The target is a bacterial carboxymuconolactone decarboxylase-like domain-containing protein: MARIDYADPSTLEGLSAKAFENAPPINIFKMLAHTGPLFGRFMQFGGGILSETEIDPELRELAILRVGHLSGAAYEVQQHETISRQMKMREELISAARTGDTKDLTEIEAQVMAFTDDILKNVKASDATFNPLLEKLGPRQLQELTITVGFYMLVSRYLETFEVDLEDGEVPDLAKVTRTK

The starting design is a 70-residue minibinder: SLSSKAKEAVELFNIYSFSGYYAARSGSSSSSGGLTEDSVREIIDENLDLDNPDERRAADRMLRFVRRFD

Modelled complex:
């Protein structure tokens, strides 16, 4: 159950009103609508990540799923497992994001997972995860991956903080993570 | 660089692409939140000058994005 009521969208103006009017009426957007003018800018930035980056969309979704699992963010995992299957991502990728087991992944896929794990667990990627990806992706795509990981860490923390209700449908099977208080 | 009109169109596309990315999950089958190749071509035709190389690249990215979900 959400910790506060979902917003009344009739109070939105300008870019944020346009953004909400054209969005599906899903719970994350109904909660984000509380932010008023910030909502439209949030949607613009997220759209840039999804439509103006050069990184392979499957590598991006792998990282997003991994962030959701390590953050214990059921809503993020629910949405992005559905998206990943719509994109026809291999089930091995979706499973690896949950389990952390990279045995069925390609080298680049395993490296993206390790890099993501470093940022989630240690704030910054170590040389061991940073350097191989810089070589393979180059500076632009590594910047894009890093920003994507951080953005979905923000999204996961937001969703969990406000206890945003899952959408109707399948409840995701989450990674087992130890949370400190 | 992009014209002012083209910049505005890209900004709106980014909003619509974010919301559209999640639209199949909403339980709403409304077309109001979704992008189609036809609607993207309309945006391009109305707002972008394809003789401008930057605006052509923007159009190519918009089409590539929507085609991944056909």
């Amino acid at each position: 159950m959400a910790r506060i009521d979902y917003a009344d969208p009739s109070t939105l103006e300008g870019l944020s009103a346009k953004a909400f009017e054209n969005a599906p009426p899903i719970n994350i957007f109904k909660m984000l609508a509380h932010t008023g003018p910030l909502f439209g800018r949030f949607m613009q930035f997220g759209g840039g990540i999804l439509s103006e980056t050069e990184i392979d969309p499957e590598l991006r979704e792998l990282a997003i799923l991994r962030v959701g699992h390590l953050s214990g963010a059921a809503y993020e995992v629910q949405q992005h497992e559905t998206i990943s299957r719509q994109m026809k991502m291999r089930e091995e990728l979706i499973s690896a994001a949950r389990t952390g087991d990279t045995k069925d992944l390609t080298e680049i896929e395993a490296q993206v997972m390790a890099f993501t794990d470093d940022i989630l667990k240690n704030v910054k990627a170590s040389d061991a995860t940073f350097n191989p990806l810089l070589e393979k992706l180059g500076p632009r795509q590594l910047q894009e991956l890093t920003i994507t990981v951080g953005f979905y860490m923000l999204v996961s923390r937001y969703l969990e903080t406000f206890e945003v209700d899952l959408e109707d449908g399948e409840v995701p099977d989450l990674a087992k993570v130890t949370r400190t208080k | 660089s992009l014209s002012s009109k083209a910049k505005e169109a890209v900004e709106l596309f980014n909003i619509y692409s974010f919301s559209g990315y999640y639209a199949a999950r909403s339980g709403s089958s409304s077309s109001s939140g979704g992008l189609t190749e036809d609607s993207v071509r309309e945006i391009i035709d109305e707002n972008l000058d394809l003789d401008n190389p930057d605006e052509r690249r923007a159009a190519d990215r918009m089409l590539r994005f929507v085609r991944r979900f056909d």

The site is mostly helical. Target F29, F42, M43, L50 and F151 form a hydrophobic pocket beside G46 and G47, with polar residues such as S51, E52, E61 and H80 nearby. The binder's first helix places F18 in this pocket and makes hydrogen bonds through N14, Y21 and Y22, while its third helix lies near target L50 to R60.

All structures and outcomes here are computed rather than measured, so every effect on binding is a prediction. Each round mutates the reference, meaning the best design so far.

## Round 1: I15 and A24

With I15->P and A24->K, the modelled interface deteriorates sharply. In the reference, binder I15 rests against target L15, A19, M43 and Q44, while binder A24 only grazes target Q86. The variant cannot be placed reliably, so its contacts are unknown. Proline lacks a backbone NH and may disrupt the first helix, although the lysine could also contribute.

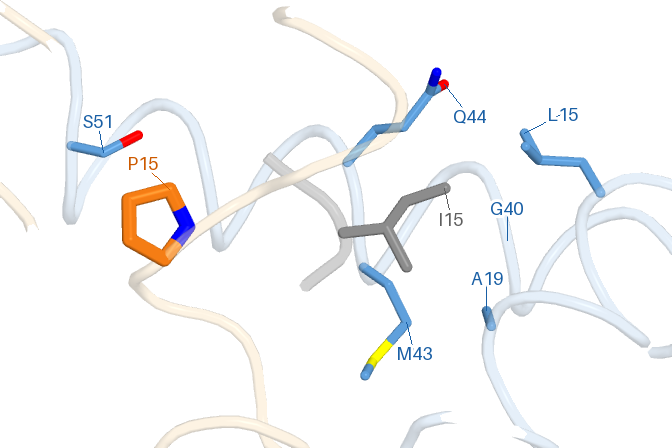
I15->P overlaid on the earlier pose, with the old side chain gray, the new one orange and target residues, including L15, A19, M43 and Q44, blue. Each close-up shows one of several predicted models, with close polar atoms joined by dashes; only those that persist from model to model count as bonds in the text.

## Round 2: Y16 and F18

Y16->T and F18->L together cause a large deterioration. Before mutation, binder Y16 touches target N22, and binder F18 fills the hydrophobic pocket. No dependable binding mode emerges afterwards. Leucine may be too small to replace the ring, and the β-branched threonine may suit the helix poorly.

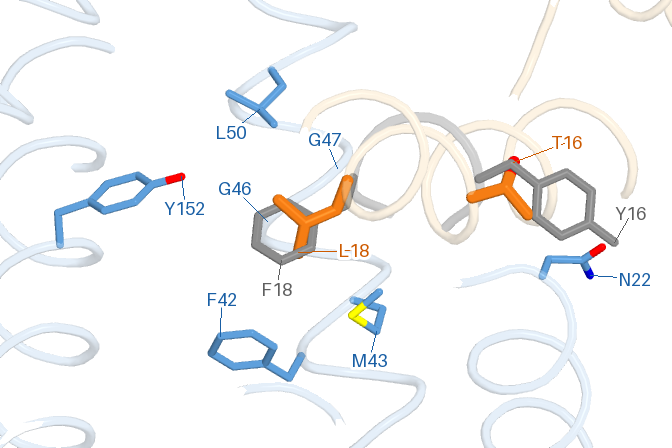
Y16->T and F18->L with target N22, F42, M43 and L50.

## Round 3: S17 and D38

The mutations are S17->A and D38->E, and the modelled interface improves. Binder S17 brushes target G47 and S51, and alanine sits just as lightly against L50 and S51. Binder position 38, in the second helix, has no lasting target contact in either form. Elsewhere, binder R25 loses its packing against target T82.

These contacts do not explain the gain, though both new residues generally favor helices. Both mutations enter the reference.

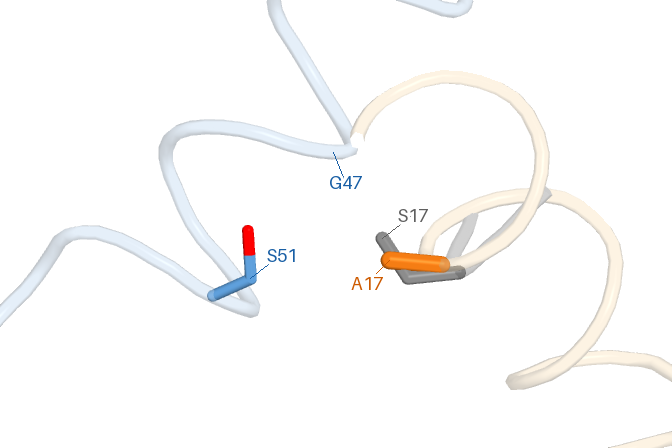
S17->A beside target G47 and S51.

## Round 4: F18

F18->R makes the modelled interface deteriorate severely. The phenyl ring lies among target F29, F42, M43, L50 and F151, whereas the arginine variant has no trustworthy placement. This single mutation shows that position 18 matters, probably because the pocket suits a nonpolar ring and offers little to compensate a buried charge.

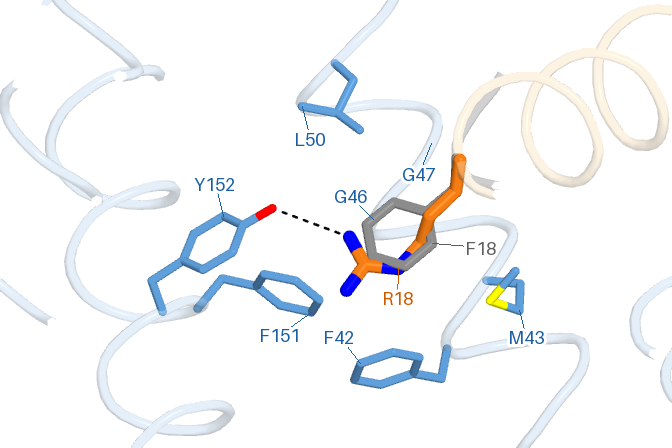
F18->R among target F42, M43, L50 and F151.

## Round 5: N14 and S19

After N14->H and S19->P, the modelled interface deteriorates. Binder N14 hydrogen-bonds to target S51 and E52; histidine keeps only the E52 bond and no longer touches target G47. Proline retains the serine's contact with target A23 and adds F29 and M43.

Binder F13 now reaches target S51, but binder I15 and F18 lose target M43 and G47, respectively. The missing hydrogen bond, strain from a helical proline, or both may outweigh the new contacts.

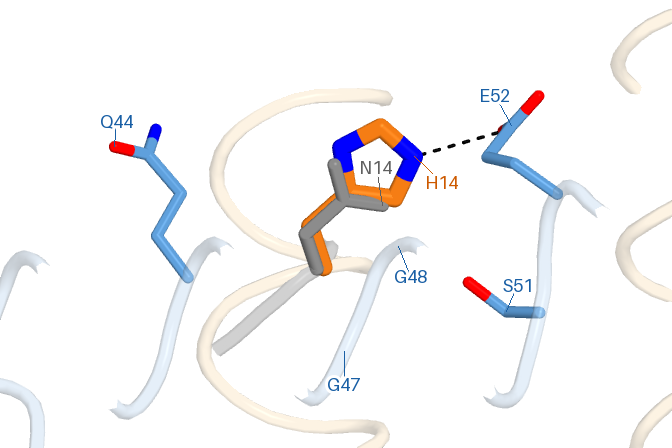
N14->H near target Q44, G47, S51 and E52.

## Round 6: E11

E11->D leaves the modelled interface essentially unchanged. Both acidic side chains lie against target Q44, suggesting that this contact tolerates the loss of one methylene group. The reference keeps E11.

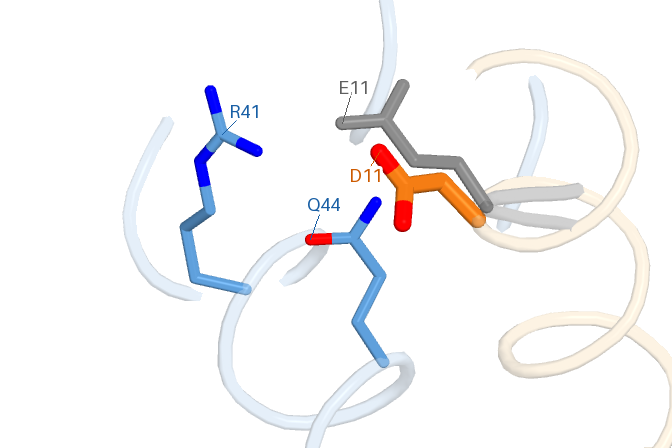
E11->D with target R41 and Q44.

## Round 7: Y16 and R25

With Y16->G and R25->A, the modelled interface holds steady. Glycine gives up the tyrosine's contact with target N22. Binder R25 touches target Q86 in the current reference, while alanine meets T82 and I83 instead. Either both changes matter little or their effects cancel. Neither is carried forward from this round.

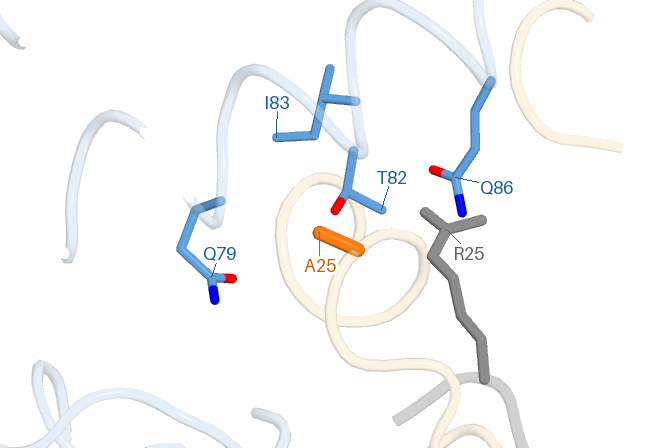
R25->A near target Q79, T82, I83 and Q86, with the old binder overlaid on the new pose.

## Round 8: Y22 and R61

Y22->W combined with R61->T brings a steep deterioration. Binder Y22 nestles among target I26, F29, Q79, H80 and I83 and hydrogen-bonds to H80 and Y152. Binder R61 forms a salt bridge with target E52 in the reference.

The variant's position is too uncertain to assign contacts. Tryptophan is bulkier and lacks the hydroxyl, while threonine cannot form the salt bridge, so either could be responsible.

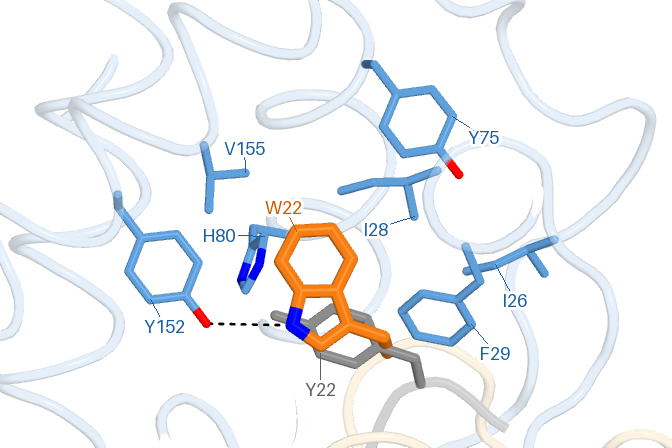
Y22->W among target I26, F29, H80 and Y152.

## Round 9: Y21 and R68

Y21->L and R68->K are introduced, and the modelled interface deteriorates. Leucine preserves the tyrosine's contacts with target L50 and I83 but cannot hydrogen-bond to E61. Lysine, like the arginine, is positive and touches target P57.

The binder also shifts, and its Y22 loses the hydrogen bond to target Y152. The Y21 hydroxyl may help position the first helix, though this pair does not isolate its role.

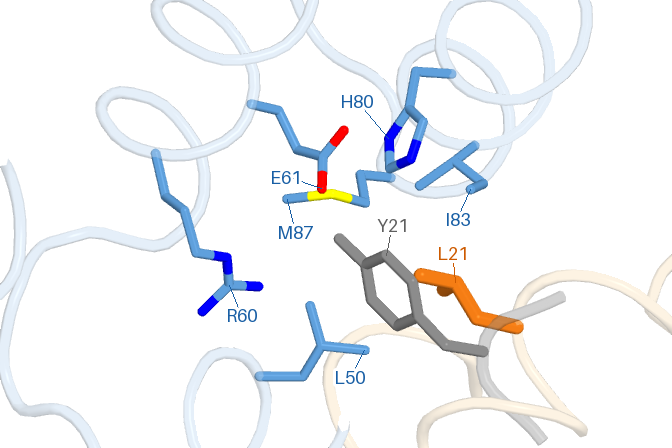
Y21->L with target L50, E61 and I83.

## Round 10: R68

R68->I improves the modelled interface. The arginine touches target P57 and carries its positive charge close to target R60. Isoleucine instead meets target M87. Binder F69 gains contacts with target I83 and Q86, and binder R64 gains a hydrogen bond to the backbone of target T53.

Replacing a repelled charge with a compact hydrophobic group plausibly lets the end of the third helix settle against the target. The reference now includes I68.

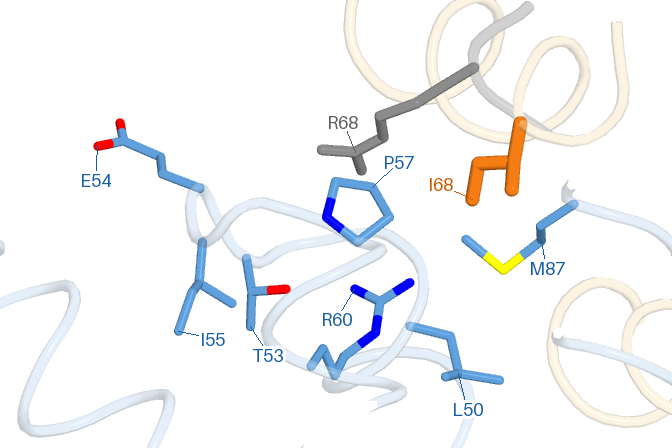
R68->I near target P57, R60 and M87.

## Round 11: E11 and S19

Pairing E11->D with S19->A makes no appreciable difference to the modelled interface. Aspartate rests against target Q44, which the glutamate only skims in this reference. Alanine touches target A23 as serine does, so the hydroxyl appears dispensable. The reference stays as it is.

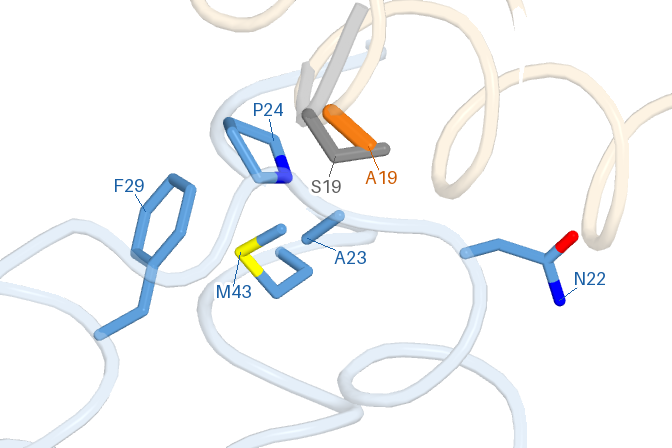
S19->A beside target N22, A23 and P24.

## Round 12: F69

On making F69->M, the modelled interface deteriorates. From the binder's terminal loop, F69 covers target I83, Q86 and M87, but methionine keeps only a glancing contact with Q86. The hydrogen bond from binder R64 to the target T53 backbone also disappears. A broad, rigid ring seems to hold this patch better than a flexible chain.

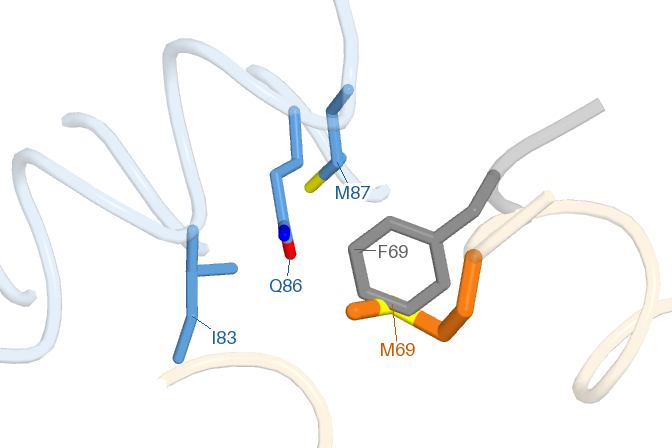
F69->M with target I83, Q86 and M87.

## Round 13: I68

I68->Y causes the modelled interface to deteriorate. Tyrosine touches target P57 in place of M87, and binder F69 loses target I83 and Q86. A new contact between binder S32 and target P24 does not compensate. Being uncharged is apparently not enough at position 68, where the larger ring may displace its neighbor.

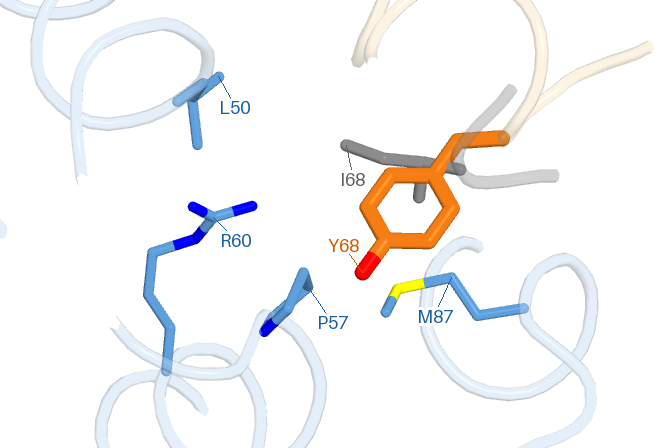
I68->Y near target L50, P57, R60 and M87.

## Round 14: F18 and F69

With F18->L and F69->L, the modelled interface deteriorates greatly. Binder L18 still reaches target F29, F42, M43 and G46 but loses G47, L50 and F151. Binder L69 has no persistent target contact, leaving the patch at target I83, Q86 and M87. Leucine seems to lack the reach of either ring, although the cost cannot be divided between the two positions.

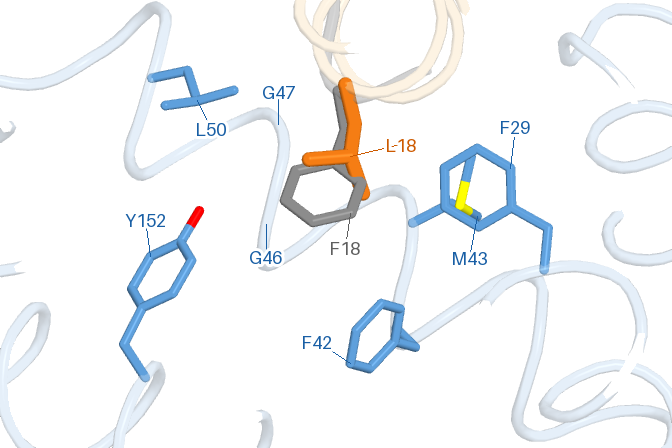
F18->L among target F29, F42, M43 and L50.

## Round 15: S19 and R25

S19->A and R25->A together improve the modelled interface. Binder position 19 keeps its contact with target A23, while position 25 trades target Q86 for Q79, T82 and I83. Small, helix-favoring side chains may let the first helix fit more closely.

Each mutation appears earlier in a neutral pair, so neither can take the credit alone. Both are kept.

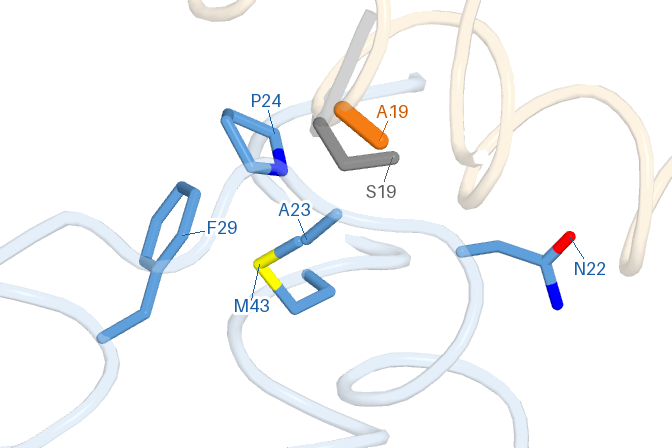
S19->A with target A23, F29 and M43.

## What the target wants

The best design carries S17->A, S19->A, R25->A, D38->E and R68->I. Its modelled interface is greatly improved over the start and is predicted with confidence.

Its sequence is: SLSSKAKEAVELFNIYAFAGYYAAASGSSSSSGGLTEESVREIIDENLDLDNPDERRAADRMLRFVRIFD

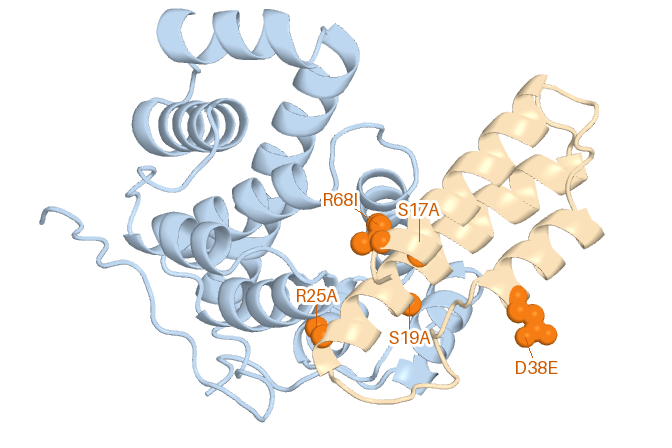
The final complex, with the target pale blue, the binder pale orange and side chains that differ from the start as orange spheres.

The predictions favor a first helix built around F18, whose aromatic ring fills the target's hydrophobic pocket, with nonpolar I15 alongside. Binder N14 supplies hydrogen bonds to target S51 and E52. Binder Y21 and Y22 combine ring packing with hydrogen bonds, the former to target E61 and the latter to H80 and Y152. Alanine suits positions 17, 19 and 25. For all of these except F18, the evidence comes from paired mutations.

Near the binder's C-terminus, the predictions favor a compact hydrophobic residue at 68, against target P57 and M87, and phenylalanine at 69, across target I83, Q86 and M87. They disfavor arginine at 18, arginine or tyrosine at 68, and methionine at 69. Less directly, they argue against proline in the first helix, leucine in place of the rings at 18, 21 and 69, and tryptophan at 22.